The target was a YCII-related domain-containing protein from Actinomycetes, possibly a single domain of a longer chain, and the binder was an 87-residue minibinder.

Target sequence: MDDGAAHEPEEWVVLLHTPGPGVDGPIFGDPRFAHHRAFLQSMAERGWLVAAGPFGDAGAEGMTVLRVRGPGAAAEAKRLAEADQSVTQGLLTVRVRPWRVVSQAEPATS

Starting binder sequence: SRRRAARYRGMTREELLAELDRLERIQRAAPRDPRVKREVVDRLNGMAEVLAERGLADSEPYDAEKLHPILVYIYIGYLREAAKLMR

Predicted structure:
Amino acid sequence: MDDGAAHEPEEWVVLLHTPGPGVDGPIFGDPRFAHHRAFLQSMAERGWLVAAGPFGDAGAEGMTVLRVRGPGAAAEAKRLAEADQSVTQGLLTVRVRPWRVVSQAEPATS
Amino acid sequence: SRRRAARYRGMTREELLAELDRLERIQRAAPRDPRVKREVVDRLNGMAEVLAERGLADSEPYDAEKLHPILVYIYIGYLREAAKLMR
Repeated sequence: MDDGAAHEPEEWVVLLHTPGPGVDGPIFGDPRFAHHRAFLQSMAERGWLVAAGPFGDAGAEGMTVLRVRGPGAAAEAKRLAEADQSVTQGLLTVRVRPWRVVSQAEPATS
Repeated sequence: SRRRAARYRGMTREELLAELDRLERIQRAAPRDPRVKREVVDRLNGMAEVLAERGLADSEPYDAEKLHPILVYIYIGYLREAAKLMR
């Protein structure tokens, strides 16, 4: 029998970043990029950060995968991603997409 | 430190990319060792300073003790993309 302990489902959220309008210089040398690094650090500290990085075929674009748990956590992740000062100051745009993971490989043993 | 940056001055794009690959291997071989993380992050901070002199990276150093271990790989990845932009 269930002992009454709450079990919160995990939700996956994908962030897709592209350079903001009018951005024509190196993204990683722009002073505003420090805000994006701070955002990623905060996601990692919350235990939400699964993976992140630039695309190999378009390094100014990138993807971040978050896995969150708890009521309202996906909405909070969206709010924080949109509040990233690299986004609000126009260095990056972000598209936030819920992602239903239907298959996931197990880590290799030994 | 500024000694870490001096190490990377004069390196070619290819040498910096090879160094990043090596640092990634070192971190992956000992992912929970805080001494390894400190050494790797200190080297990455030095490389970032050199790339920043070329306008290719932000030079703000990470505090190696506060940096979450997952972000070491992200830092390497961002510096790799920055180094690819060297002429």

The site combined a helical face of the target, including Phe28, Phe33, Arg37, Leu40, Gln41 and Ala44, with a strand bearing Ala52 and Pro54 and nearby loops. The binder met it with its fourth helix and the long loop preceding that helix. All structures and effects described here came from computational prediction, and none was measured.

## Round 1: position 85

Isoleucine in place of the binder's Leu85 had a neutral predicted effect. At this end of the fourth helix, leucine only grazed target Pro26. Isoleucine rested against it more fully, but the closer contact brought no evident benefit, and leucine stayed.

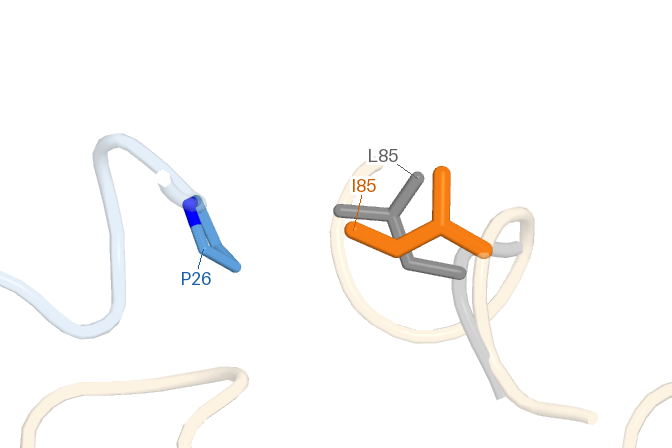
Isoleucine in place of Leu85 near target Pro26, with the old side chain gray, the new one orange and target residues blue. Here and below, any dashes link polar atoms that lie close in one sampled model; the text follows the consensus of the predictions, so the two can differ.

## Round 2: position 57

With glutamate in place of Ala57, the predicted effect was strongly negative. The loop alanine had lain at the edge of target Phe28 and Gly29, and the variant could not be placed reliably on the target. A long, charged side chain may have been hard to accommodate there.

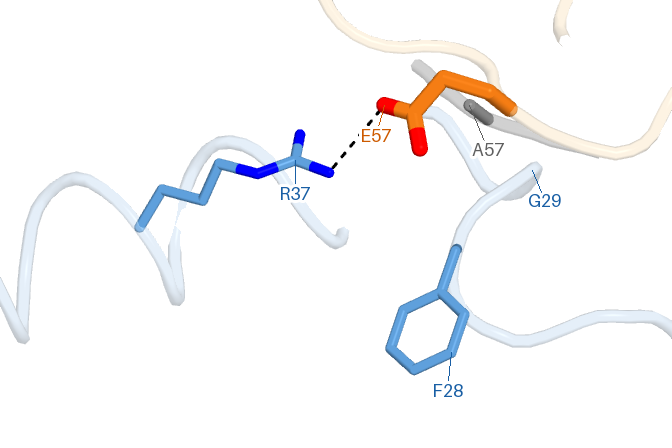
Glutamate in place of Ala57, with target Phe28, Gly29 and Arg37.

## Round 3: position 66

Glutamate in place of Lys66 made essentially no predicted difference and was not kept. This loop residue hydrogen-bonded to target Gln41 through its backbone, which probably explained why its charge could be reversed. Binder Tyr78 lost contact with target Leu40 at no apparent cost.

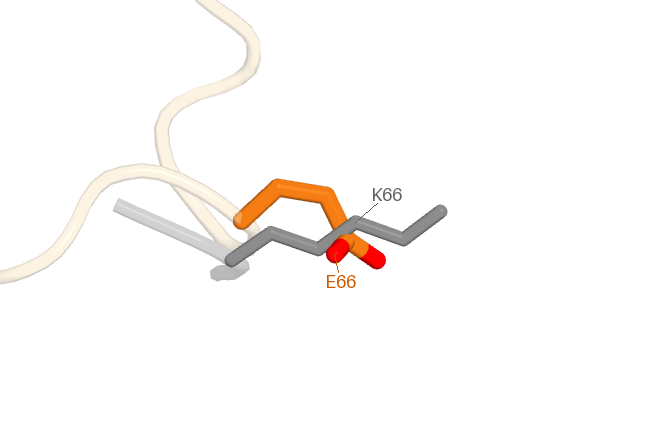
Glutamate in place of Lys66, with no target residue near enough to be drawn.

## Round 4: position 71

The predicted effect of methionine in place of Leu71 was positive, and this design became the current lead. Both side chains reached from the fourth helix to target Leu40 and Gln41, while binder Glu60 gained a contact with target Ala34. Flexible, unbranched methionine may have fitted the same surface more comfortably.

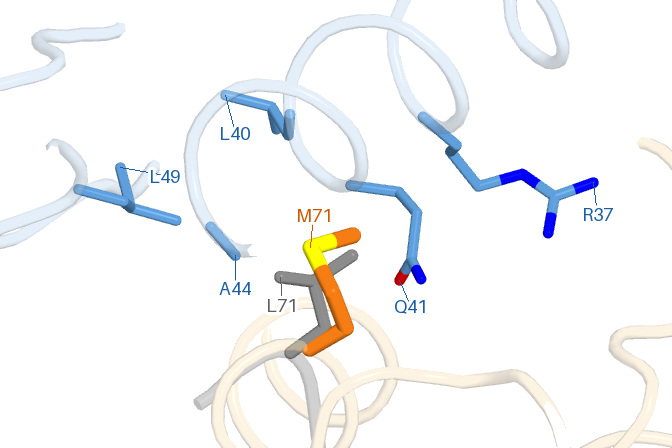
Methionine in place of Leu71, with target Arg37, Leu40, Gln41, Ala44 and Leu49.

## Round 5: position 81

Tyrosine in place of Glu81 had a negative predicted effect. It preserved this helix position's contacts with target Phe28 and Pro54 and added a hydrogen bond to the backbone of target Gly59. Those contacts did not explain the decline, and glutamate was retained.

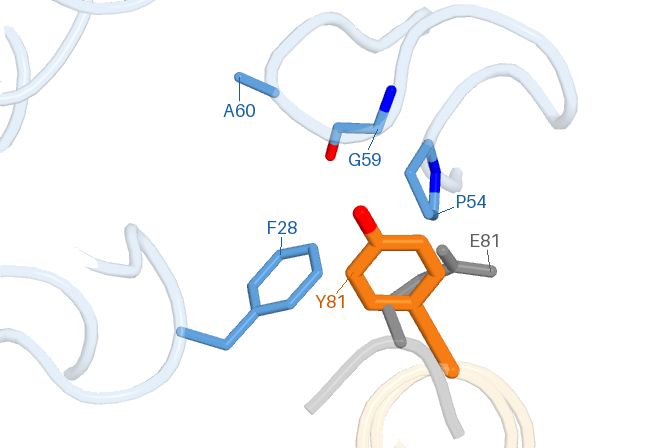
Tyrosine in place of Glu81, with target Phe28, Pro54, Gly59 and Ala60.

## Round 6: positions 57, 68 and 81

Aspartate in place of Ala57, tyrosine in place of His68 and valine in place of Glu81 together had a strongly negative predicted effect. No dependable complex emerged. In the current lead, His68 bonded through its backbone to target Gln41 and touched target Ala44. The acid at position 57 recalled round 2, but no single change could be blamed.

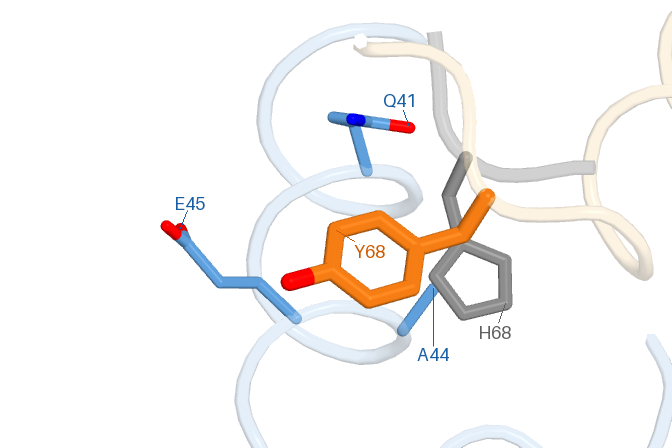
Tyrosine in place of His68, with target Gln41, Ala44 and Glu45.

## Round 7: position 85

For serine in place of Leu85, the predicted effect was neutral. The small polar side chain gave up the faint contact with target Pro26, while binder Asp58 gained one with target Ala34. Leucine stayed, though it seemed to contribute little.

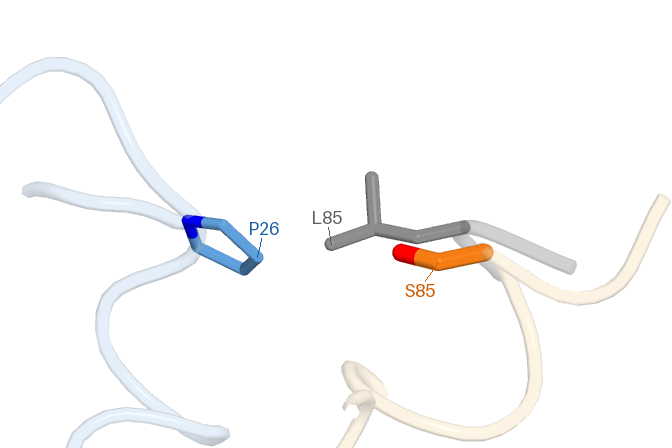
Serine in place of Leu85, near target Pro26.

## Round 8: position 65

Alanine in place of Glu65 also had a negligible predicted effect and was not adopted. Neither residue made lasting contact with the target, so this loop charge appeared dispensable.

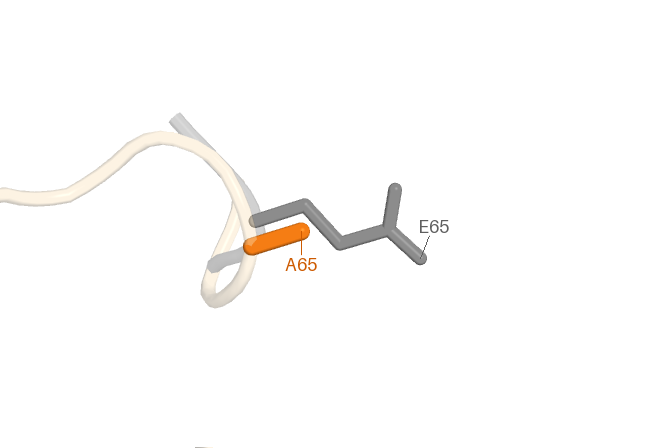
Alanine in place of Glu65, with no target residue within drawing range.

## Round 9: positions 60, 74 and 82

This round combined tyrosine in place of Glu60, leucine in place of Ile74 and tryptophan in place of Ala82, and the predicted effect was strongly negative. Glu60 had touched target Ala34 and bonded through its backbone to target Arg37. On the fourth helix, Ile74 had met target Ala52, and Ala82 had skimmed target Phe28. The variant's placement was too uncertain to interpret. Crowding by tryptophan was plausible but was not isolated.

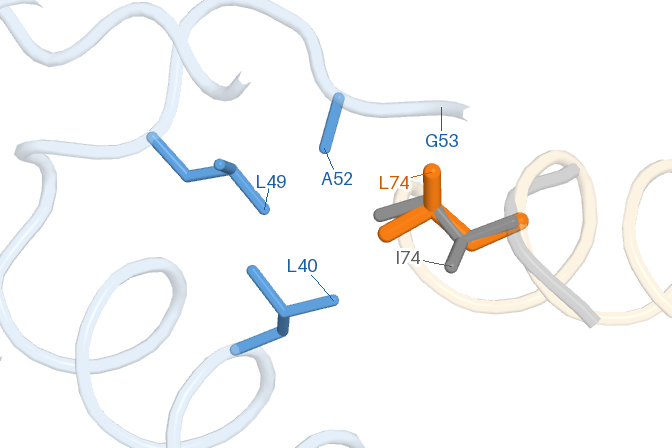
Leucine in place of Ile74, with target Leu40, Leu49, Ala52 and Gly53.

## Round 10: position 55

Leucine in place of Gly55 produced a large negative predicted effect. The loop glycine had lightly touched target Pro26 and Gly29, whereas leucine made no persistent contact. Binder Asp58 lost both its backbone hydrogen bond with target Phe28 and its salt bridge with target Arg37, and binder Glu60 left target Ala34. A new contact between binder Ile74 and target Leu49 did not compensate. Glycine permits backbone angles that other residues disfavor, so its replacement probably reshaped the loop.

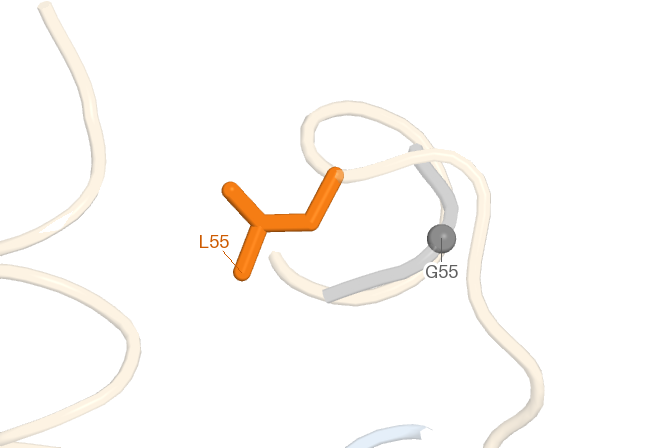
Leucine in place of Gly55, with no target residue close enough to appear.

## Round 11: position 81

The predicted effect was negative for glutamine in place of Glu81. Contacts with target Phe28 and Pro54 survived, although binder Glu60 lost target Ala34. Because glutamine is nearly the same shape as glutamate, the result suggested that the negative charge mattered, even without an identified salt bridge.

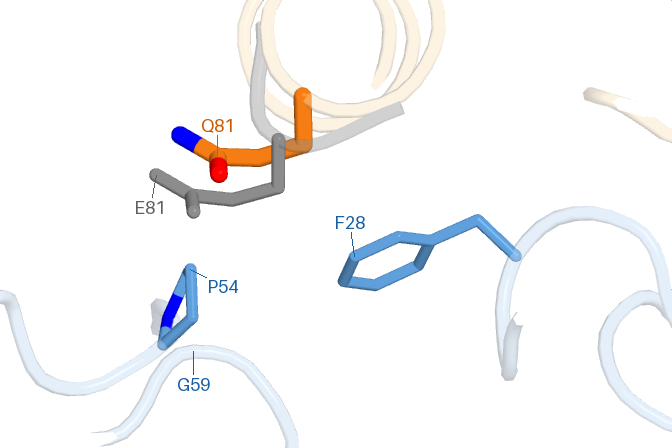
Glutamine in place of Glu81, with target Phe28, Pro54 and Gly59.

## Round 12: positions 62, 66 and 81

Phenylalanine in place of Tyr62, glutamine in place of Lys66 and leucine in place of Glu81 jointly gave a negative predicted effect. Loop position 62 still lay against target Arg37, position 66 still bonded to target Gln41, and position 81 still met target Phe28 and Pro54. The contacts offered no explanation, although removal of Glu81 fitted the earlier pattern.

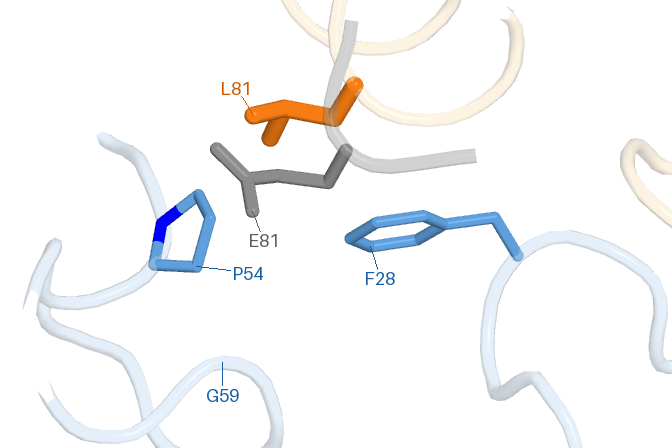
Leucine in place of Glu81, with target Phe28, Pro54 and Gly59.

## Round 13: positions 68, 78 and 82

With leucine in place of His68, isoleucine in place of Tyr78 and isoleucine in place of Ala82, the predicted effect was strongly negative. Leu68 touched target Ala44 and Glu45 but lacked the backbone bond to target Gln41. Ile78 kept target Phe28 and Phe33 and reached target Arg37, but lost target Leu40 and Pro54, which the aromatic ring had covered. Ile82 pressed against target Phe28, and binder Asp58 lost its backbone bond to that residue. The interface had apparently shifted, though the separate contributions were unknown.

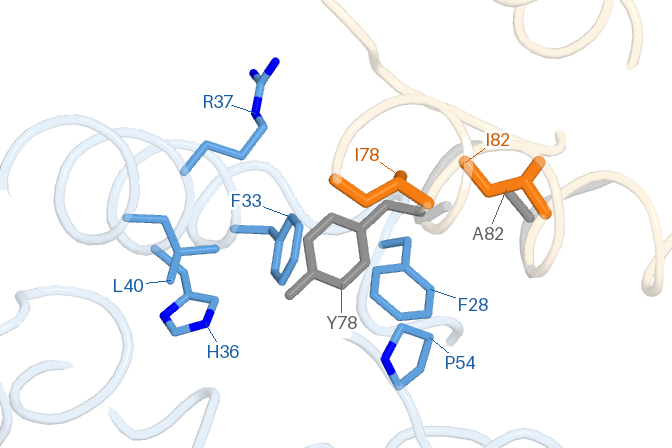
Isoleucine in place of both Tyr78 and Ala82, with target Phe28, Phe33, His36, Arg37, Leu40 and Pro54.

## Round 14: positions 56, 60 and 81

Tyrosine in place of Leu56, aspartate in place of Glu60 and methionine in place of Glu81 had a negative predicted effect in combination. Loop position 56 still grazed target Phe28 and Gly29, but no longer target Pro26. The other two positions kept their partners. The contacts revealed little, and the loss of Glu81 was again only one possible cause.

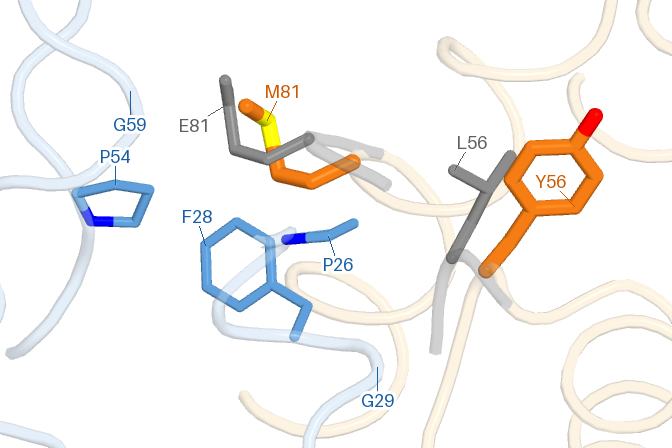
Methionine in place of Glu81 and tyrosine in place of Leu56, with target Pro26, Phe28, Gly29, Pro54 and Gly59.

## Round 15: position 62

Valine in place of Tyr62 was neutral in its predicted effect and was not carried forward. The shorter side chain scarcely reached target Arg37, and binder Glu60 lost its contacts with target Ala34 and Arg37. However, binder Leu56 settled against target Pro26 and binder Met71 against target Arg37, perhaps offsetting the losses.

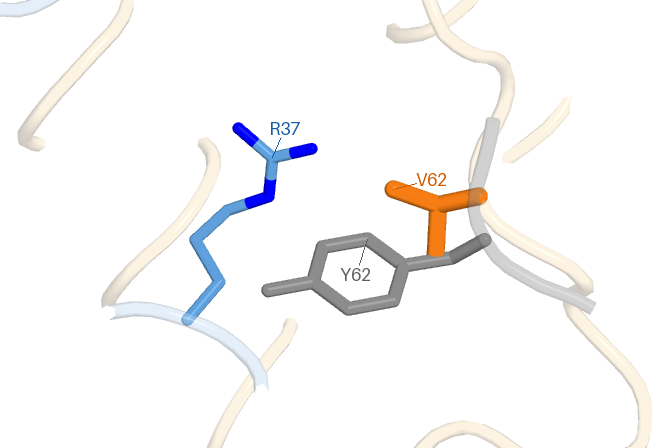
Valine in place of Tyr62, beside target Arg37.

## Round 16: position 68

Glutamine in place of His68 had a strongly positive predicted effect, making this design the current lead. Situated just before the fourth helix, it kept the backbone bond to target Gln41 and the contact with target Ala44, and now also lay along target Gln41 and Glu45. Elsewhere, binder Tyr62 bonded to the backbone of target Arg37, binder Met71 reached target Ala44, and binder Asp58 met target Ala34. A flexible amide probably followed this partly polar surface better than a rigid ring, letting the whole loop sit closer.

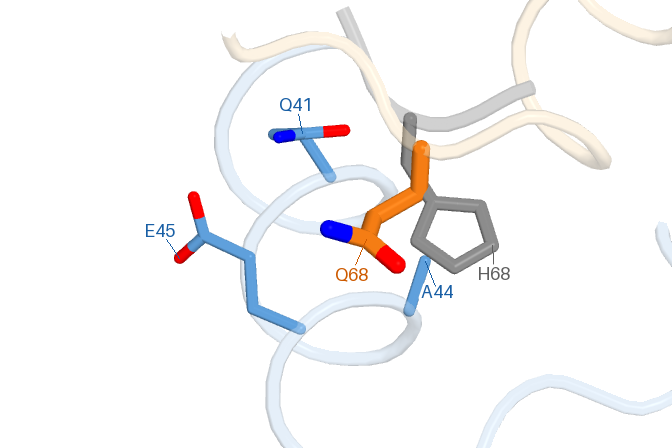
Glutamine in place of His68, with target Gln41, Ala44 and Glu45.

## Round 17: positions 43, 49 and 78

The predicted effect was positive when tyrosine in place of Arg43, arginine in place of Glu49 and phenylalanine in place of Tyr78 were introduced together, and all three entered the current lead. Binder positions 43 and 49, in the third helix, had no sustained target contact before or after. Phe78 kept target Phe28, Phe33, Leu40 and Pro54 and added target Arg37. Dropping a hydroxyl could have suited this largely hydrophobic patch, but that change was never tested alone.

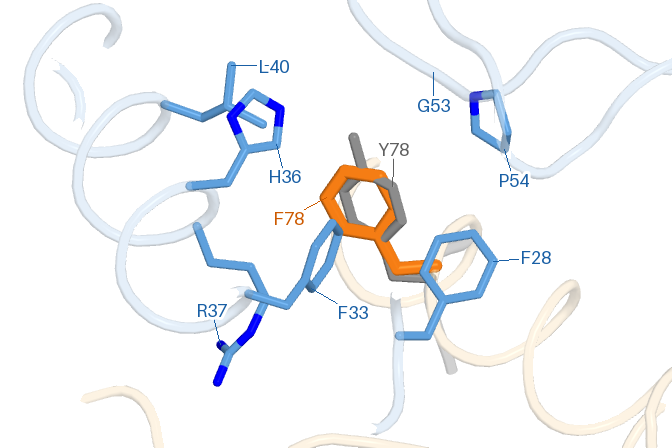
Phenylalanine in place of Tyr78, with target Phe28, Phe33, His36, Arg37, Leu40, Gly53 and Pro54.

## Round 18: position 82

Threonine in place of Ala82 had a strongly negative predicted effect. Both residues only brushed target Phe28, and binder Tyr62 even gained a hydrogen bond to target Arg37, so the contacts did not account for the decline. Threonine is bulkier than alanine and less favorable in helices, and either property might have mattered.

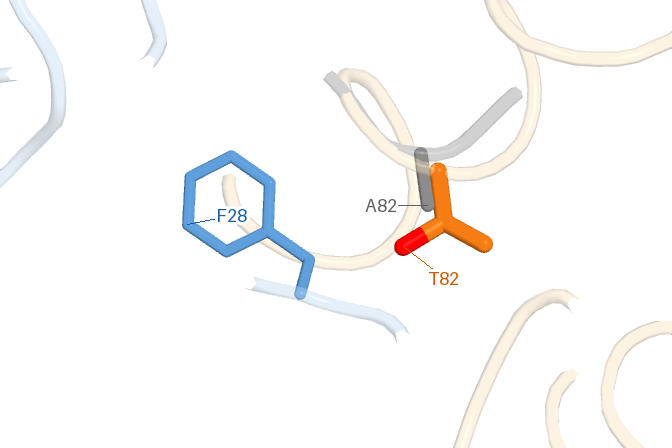
Threonine in place of Ala82, beside target Phe28.

## Round 19: position 85

Phenylalanine in place of Leu85 had no appreciable predicted effect. Leucine by now rested against target Pro26, and the ring did the same. As with isoleucine and serine, the position appeared tolerant, and leucine remained.

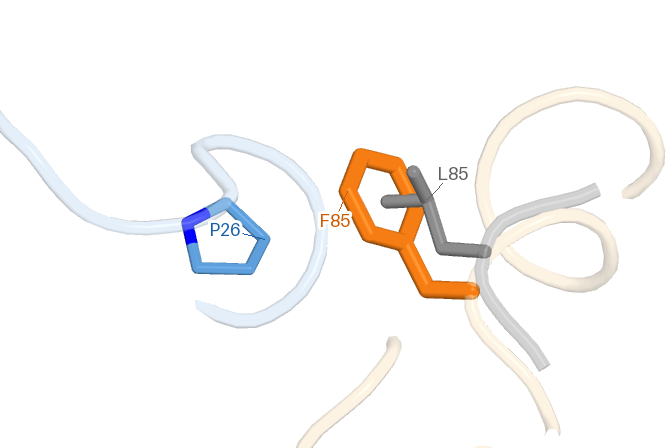
Phenylalanine in place of Leu85, beside target Pro26.

## The final design and the target's preferences

The best design overall came from round 17 and carried Tyr43, Arg49, Gln68, Met71 and Phe78. Its interface was confidently modelled, and it was predicted to be far better than the starting binder.

Final binder sequence: SRRRAARYRGMTREELLAELDRLERIQRAAPRDPRVKREVVDYLNGMARVLAERGLADSEPYDAEKLQPIMVYIYIGFLREAAKLMR

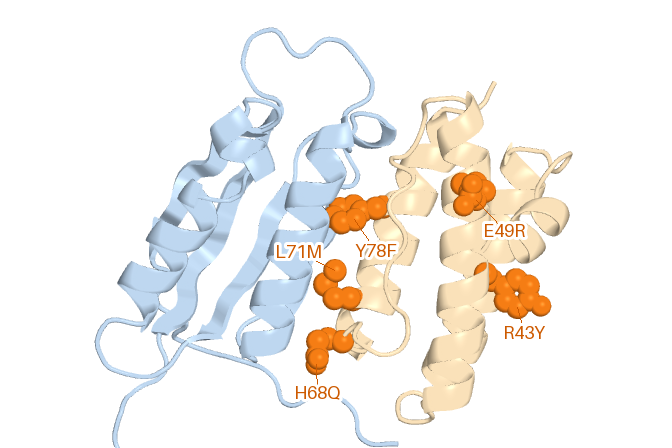
The final complex, with the target pale blue, the binder pale orange and side chains that differ from the start shown as orange spheres.

The predictions favored a hydrophobic face on the binder's fourth helix, with methionine at 71 against target Leu40, Gln41 and Ala44, and an aromatic ring at 78 among target Phe28, Phe33, Leu40 and Pro54. Binder Ile70 and Ile74 covered target Leu49 and Ala52, though neither was varied alone. In the loop, glutamine at 68 gave the largest gain, while binder Asp58 supplied a salt bridge to target Arg37, and the backbone at 56, 58, 60, 66 and 68 provided hydrogen bonds. Binder positions 62, 65, 66 and 85 tolerated the single changes tried.

The predictions disfavored replacing the binder's Gly55, placing an acid at 57, or enlarging Ala82, all small residues near target Phe28 or Gly29. They also favored keeping binder Glu81, since every design without it fared worse, even when its replacement made the same contacts.